# Tuning a nanobody against a Limnobacter DsrE family protein

The target was a DsrE family protein from Limnobacter, possibly a single domain of it, and the binder was a 126-residue nanobody. All structures and effects described here are predictions from modelling, with no experimental test behind them.

Target sequence: MNVIRVIFHVSDADKWPVALANVQNLLHAASDASSDVHLLANSGAVAFLNQASNQEQLQRMRNLTELGAQFLVCANSLKGHGISQDEVPEWMTIVPVGVLTLIDRQSQGFAYIKP

Starting design: QVQLVESGGGLVQAGGSLRLSCAASGNISSFYRMGWYRQTPGSQRELVATILISPSGSAGNTNYVDSVKGRFTISGDNAKNTVYLQMSSLKPEDTAVYYCNLRVFPKYESGENNYWGQGTQVTVSS

Computed backbone of the complex, before any changes:
Amino acid sequence: MNVIRVIFHVSDADKWPVALANVQNLLHAASDASSDVHLLANSGAVAFLNQASNQEQLQRMRNLTELGAQFLVCANSLKGHGISQDEVPEWMTIVPVGVLTLIDRQSQGFAYIKP
Amino acid sequence: QVQLVESGGGLVQAGGSLRLSCAASGNISSFYRMGWYRQTPGSQRELVATILISPSGSAGNTNYVDSVKGRFTISGDNAKNTVYLQMSSLKPEDTAVYYCNLRVFPKYESGENNYWGQGTQVTVSS
């Protein structure tokens, strides 16, 4: 079985439902294989952290992390939305510059998917 | 850097049991996922079992490939940075090299996050 390496780029908050569904389907299809599934949130996608009604989305994201997905959040985007890094869940990873992370993952052979 | 050391492999008759251990050296202060994969010659590694572990050491969700459900159990001992794979009702089809895997989910990205052990052979004779 092939190792799947992919980074999903979410830059708009309204794309989270489709992005999370795609990741869930991918992890299910690859359940018997090693995989590197990352999601990078930048720009407006980080705004979900400010929403009072984000618990269902956070629970879904936590479930995907438990299945091996890695959530990455751009520090510059957090700053631009007035979100403290302390407000980011402990199981998410903060990266300094989101677009540099996207470049880095692609240089490592990750497929790029923007839902 | 994290290094993984597997132990507990060996030769066992079908229907028998083995317990694999994987000890992680180094400091892990974040969420991490440990697991076992197995490989036969000419094939790619396949998932066997995984467990997610919090920074406080609480074991979270476990996952198993269908062929081992009910026979294998993964567990963790956070005081020793060690996970175990208890294998029961072993079948000749379980014969493989078993590799420990560790994936770290750090709060701030730094360095390597995905580690593999050197492997331990499990042989189940009929």

Residues are numbered sequentially along each chain, without an antibody numbering scheme.

In the starting model, the binder's CDR3 lay along the target's strands. Binder R103 reached target S35 and D36, binder F105 rested on target G68 and Q70, and binder P106, K107 and Y108 followed the stretch around target T93 and I94. Binder E109 paired with target R105. Nearby, binder F31, R33, L52 and N61 covered the target's helical R62 and E66 and the loop residues G68, E90 and W91.

Each candidate carried mutations in the binder and was compared with the template, the best design up to that point.

## 1. K107->N

K107->N had a strongly negative predicted effect. The lysine had hydrogen-bonded to the backbone of target Q85 and V88, while also lying against target I94 and pairing with its backbone. The candidate could not be placed reliably. Asparagine is shorter and uncharged, so it probably could not reach those backbone carbonyls.

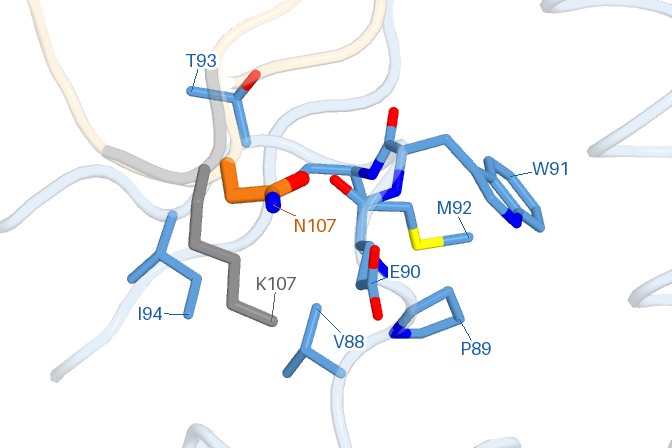
K107->N laid onto the template's pose near target V88 to I94, with the old side chain gray, the new one orange and target residues blue. Here and below, any dashes link polar atoms that lie close in one sampled model; the text goes by what most predictions agree on, which may be fewer bonds.

## 2. F31->H + Y108->F

For F31->H + Y108->F, the predicted effect was strongly negative. Binder F31 had nestled against target R62, E90 and W91, and binder Y108 had hydrogen-bonded to target Q85 while covering I94. No dependable pose emerged. Histidine offers a smaller, more polar ring and phenylalanine lacks tyrosine's hydroxyl, but their contributions could not be separated.

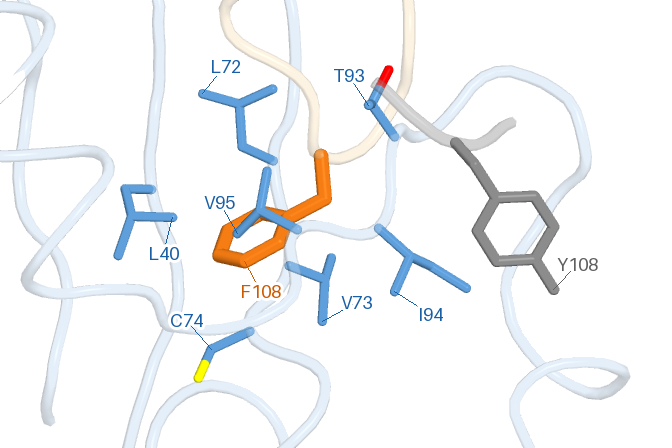
Y108->F overlaid on the template's pose, with target L72, T93, I94 and V95.

## 3. R33->Y

The predicted effect of R33->Y was negative. The arginine had rested against target G68, just beyond a helix, and with tyrosine the binder's placement became uncertain. Helix ends like this one expose carbonyls, which may suit a flexible, positive side chain better than a rigid ring.

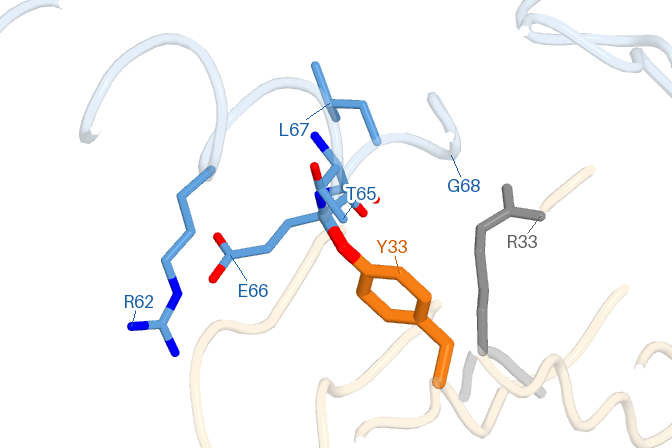
R33->Y beside target T65, E66, L67 and G68.

## 4. R103->N

R103->N was essentially neutral in the prediction, and the template was retained. The arginine had formed a salt bridge with target D36 and a hydrogen bond to the backbone of S35, whereas asparagine made no lasting contact. Those bonds apparently added little overall, perhaps because water competes well for such charged groups.

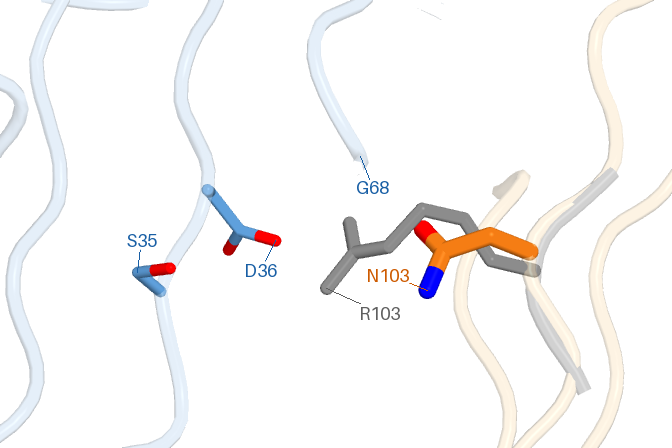
R103->N near target S35, D36 and G68.

## 5. R103->T + E109->A

Together, R103->T + E109->A had a negative predicted effect. They removed the charges behind the salt bridges to target D36 and R105, respectively, and the complex was no longer well defined. Since R103->N had been tolerated, suspicion falls on the loss of binder E109, although threonine itself or the combined loss could be responsible.

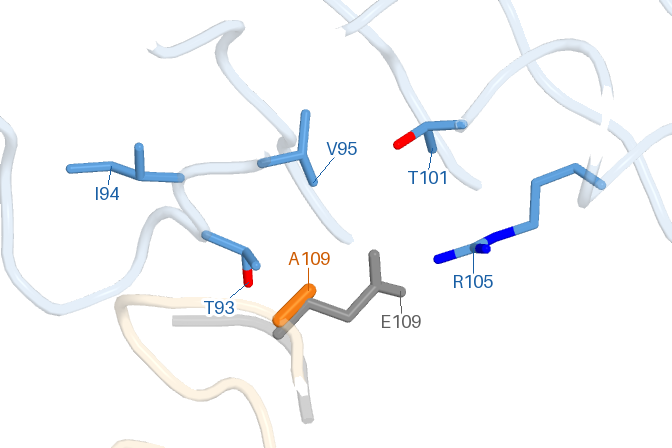
E109->A near target I94, V95, T101 and R105.

## 6. Y108->D + N114->Q

The pair Y108->D + N114->Q produced a large negative predicted effect. Binder Y108 had engaged target Q85 and I94, while binder N114 had no consistent partner. The candidate found no clear position. A short, charged aspartate is a poor cover for isoleucine, making it the likelier cause, though neither mutation was tried alone.

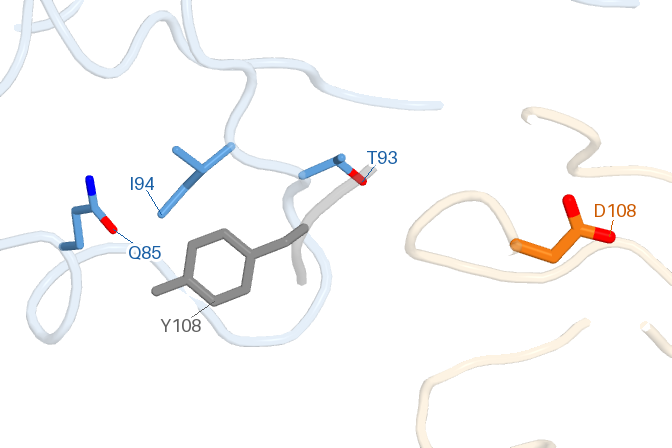
Y108->D superimposed on the template's pose, with target Q85, T93 and I94.

## 7. P106->T

With P106->T, the predicted effect was negative. The proline's backbone had hydrogen-bonded to target T93, and the threonine version docked without confidence. Threonine has the same backbone carbonyl, so the loss more plausibly reflects the shape that proline's ring imposed on CDR3.

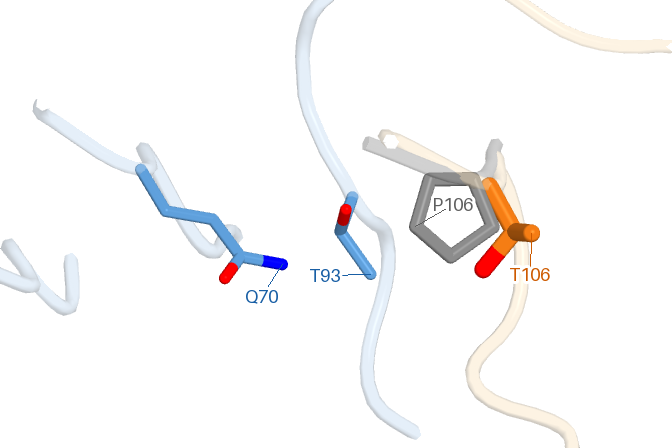
P106->T next to target Q70 and T93.

## 8. F31->W + F105->N

F31->W + F105->N was strongly negative in its predicted effect. Binder F31 had sat against target R62, E90 and W91, and binder F105 against target G68 and Q70. The resulting pose was unreliable. Tryptophan may have crowded the first site, or asparagine may have left the second poorly covered; the pair could not distinguish these explanations.

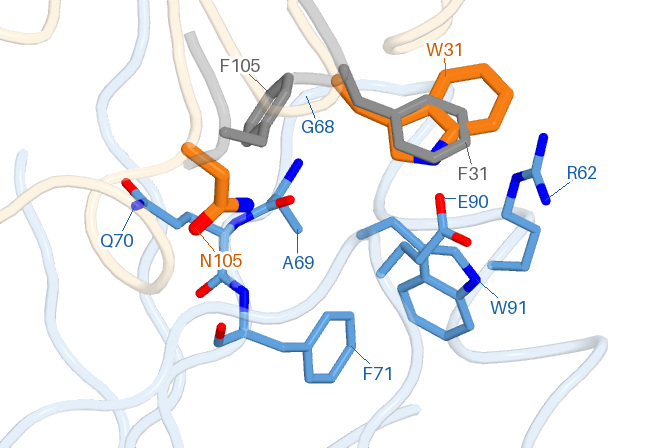
F31->W + F105->N laid onto the template's pose, with target R62, G68, Q70, E90 and W91.

## 9. Y108->V

On its own, Y108->V had a strongly negative predicted effect, and the model settled on no trustworthy arrangement. Valine is hydrophobic, but it has neither the reach nor the hydroxyl to bond with target Q85 while covering I94. Hydrophobicity alone seemed insufficient here.

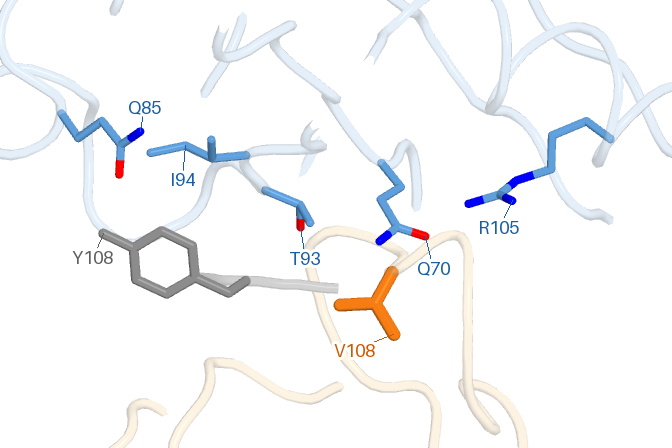
Y108->V overlaid on the template's pose, with target Q85, T93 and I94.

## 10. Y108->W

The prediction for Y108->W was negative, though less severely than for valine. This candidate also lacked a secure placement. A large ring might still cover target I94, but tryptophan is bulkier and holds its hydrogen-bond donor in a different place, which may suit target Q85 poorly.

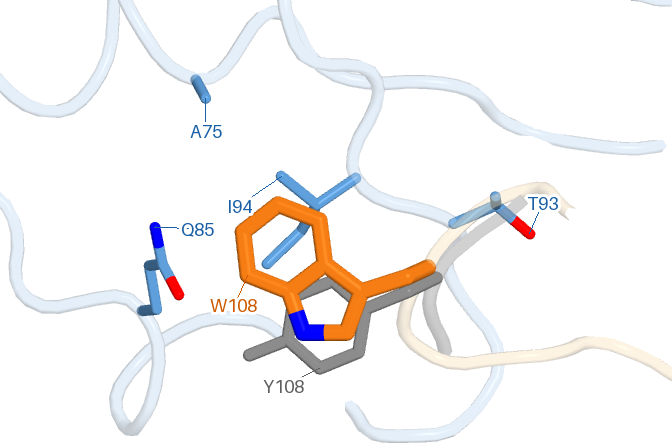
Y108->W among target A75, Q85, T93 and I94.

## 11. P106->M

A negative predicted effect followed from P106->M. The pose was too uncertain to tell whether the backbone bond to target T93 survived. Both a small polar residue and a long nonpolar one had now fallen short, consistent with proline mattering through its restraint of the loop.

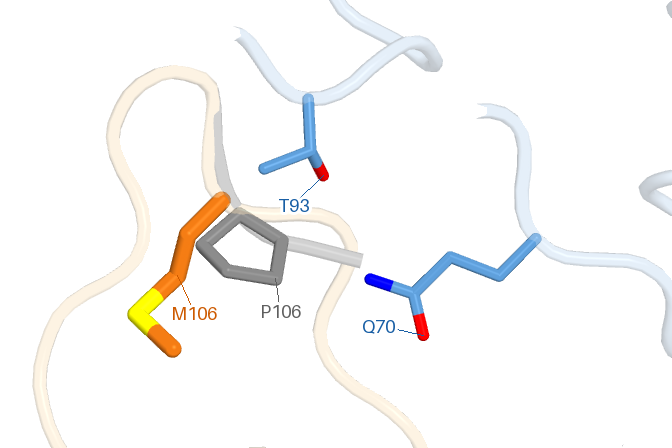
P106->M beside target Q70 and T93.

## 12. Y108->P

Y108->P brought a large negative predicted effect and an ill-defined complex. Proline lacks the ring face and hydroxyl that tyrosine offered to target I94 and Q85. Its rigid backbone may also have distorted the neighbouring binder K107, which paired with the target's strand.

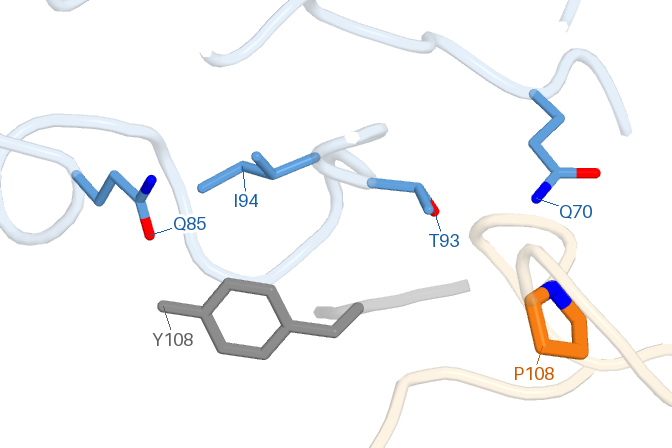
Y108->P superimposed on the template's pose, with target Q70, Q85, T93 and I94.

## 13. F31->Y

F31->Y had a positive predicted effect, and this candidate became the template. Phenylalanine had touched target R62, E90 and W91; tyrosine kept E90 and W91 but no longer steadily met R62. No new hydrogen bond appeared at this position, so the contacts do not explain the gain. A similar ring with a polar tip may simply suit this partly charged surface.

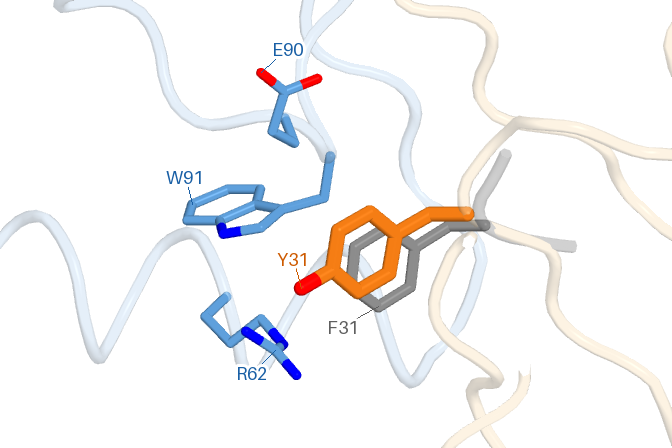
F31->Y with target R62, E90 and W91.

## 14. L52->F

For L52->F, the predicted effect was strongly positive, and the mutation joined Y31 in the template. Leucine had by then been leaning on target R62 and E66. Phenylalanine kept both and added T65, probably because its broader face covered more of the nonpolar parts of these helix side chains. Elsewhere, binder E109 gained a backbone-to-backbone hydrogen bond with target I94.

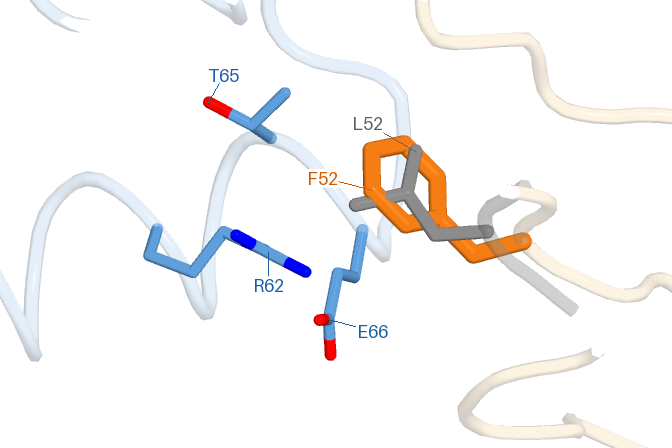
L52->F against target R62, T65 and E66.

## 15. R33->N

The predicted effect of R33->N was strongly negative. In this template, the arginine hydrogen-bonded to the backbone of target E66 and lay along L67 and G68. Asparagine left the docking unresolved. Taken with R33->Y, this suggests that the helix end needed arginine's reach and charge, beyond mere polarity or bulk.

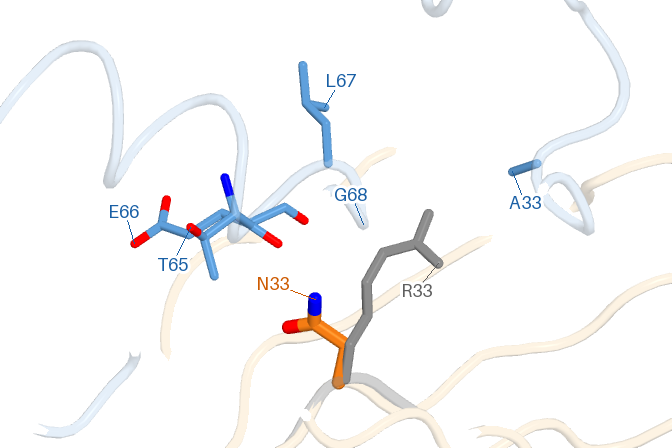
R33->N laid onto the template's pose, with target E66, L67 and G68.

## 16. Y32->R + K107->R

Y32->R + K107->R gave a positive predicted effect, and both mutations entered the template. Binder position 32 had no stable target contact before or after. At binder position 107, arginine kept the hydrogen bonds to the backbone of target Q85, V88 and I94 and added one to that of P89. It gave up the salt bridge to target E90 and the packing against V88, E90 and I94 that lysine had in the previous template. Binder E109 also lost its backbone bond to target I94.

Arginine's broad, charged tip can donate to several carbonyls at once, which may explain the gain, but neither mutation was isolated.

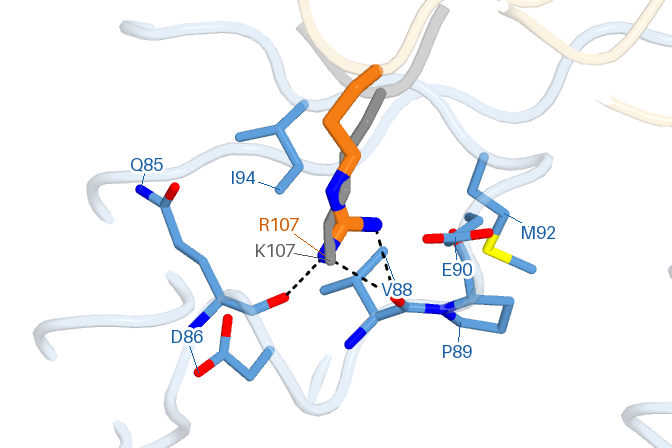
K107->R among target Q85, V88, P89, E90 and I94.

## 17. R107->F

With R107->F, the predicted effect was strongly negative, and no credible pose remained. Phenylalanine's side chain cannot donate hydrogen bonds to the carbonyls of target Q85, V88 and P89. Size alone apparently could not replace that chemistry.

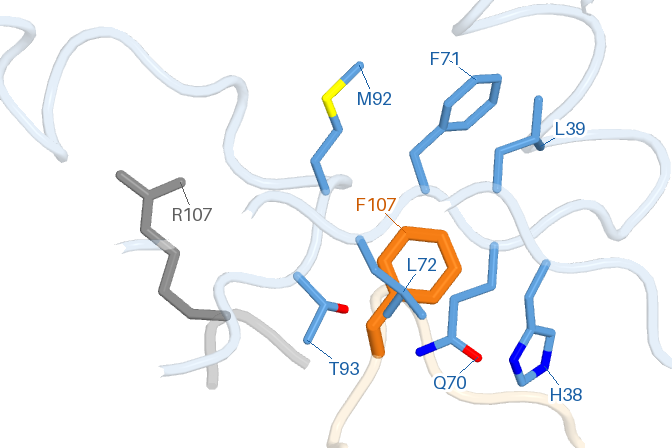
R107->F overlaid on the template's pose, with target Q70, L72, M92 and T93.

## 18. R107->G

R107->G had a large negative predicted effect, leaving the binder's position in doubt. Glycine could in principle still pair with the backbone of target I94, but it offers nothing to the Q85 to P89 stretch and loosens the loop. As with asparagine and phenylalanine, the absence of a long, positive side chain is the likely cause.

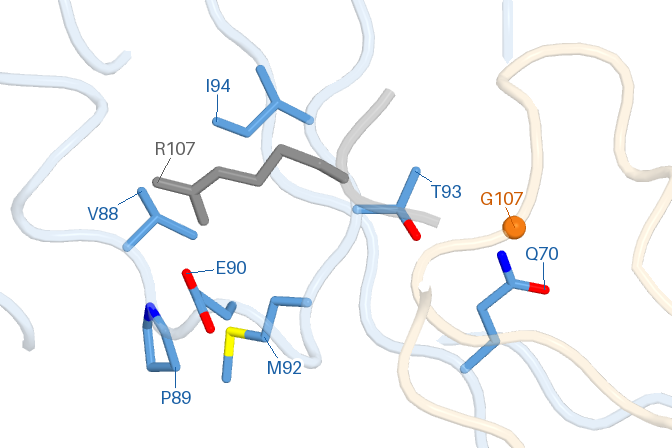
R107->G superimposed on the template's pose, with target V88, P89, E90 and I94.

## The final design and what the target favors

The best design combined F31->Y + Y32->R + L52->F + K107->R. It was predicted to be much better than the starting design, with a confidently modelled interface.

Final design: QVQLVESGGGLVQAGGSLRLSCAASGNISSYRRMGWYRQTPGSQRELVATIFISPSGSAGNTNYVDSVKGRFTISGDNAKNTVYLQMSSLKPEDTAVYYCNLRVFPRYESGENNYWGQGTQVTVSS

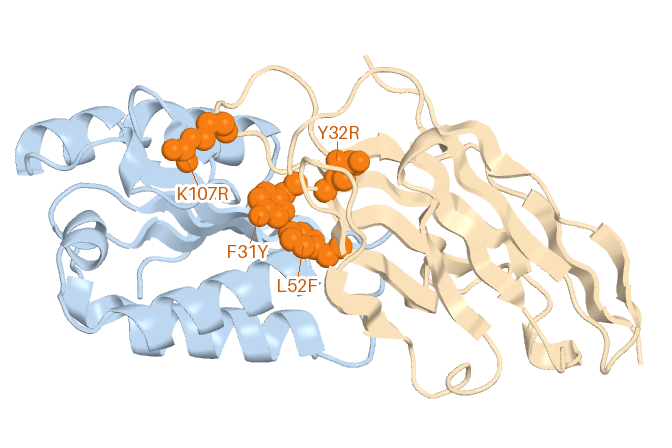
The whole final complex, with the target pale blue, the binder pale orange and side chains that differ from the start as orange spheres.

The predictions favor a CDR3 that follows the target's strand at T93 and I94. That means proline at binder 106, a long, positive side chain at 107 for the carbonyls around target Q85 to P89, and tyrosine at 108 to span target Q85 and I94. The best design had arginine at 107, though it arrived together with R32.

At the target's helix, they favor phenylalanine at binder 52 across target R62, T65 and E66, and arginine at binder 33 for the backbone at the helix end. Tyrosine is preferred over phenylalanine at binder 31, against target E90 and W91.

Binder F105 and E109 are sensible to keep, although they were changed only in pairs. Binder R103 appears more negotiable despite its salt bridge. The contacts of binder N61 with target E66, and of binder Y37 with target A33 in the final model, were never probed.

The changes to avoid, according to the predictions, are short or uncharged side chains at binder 33 and 107, and replacements for P106 or Y108.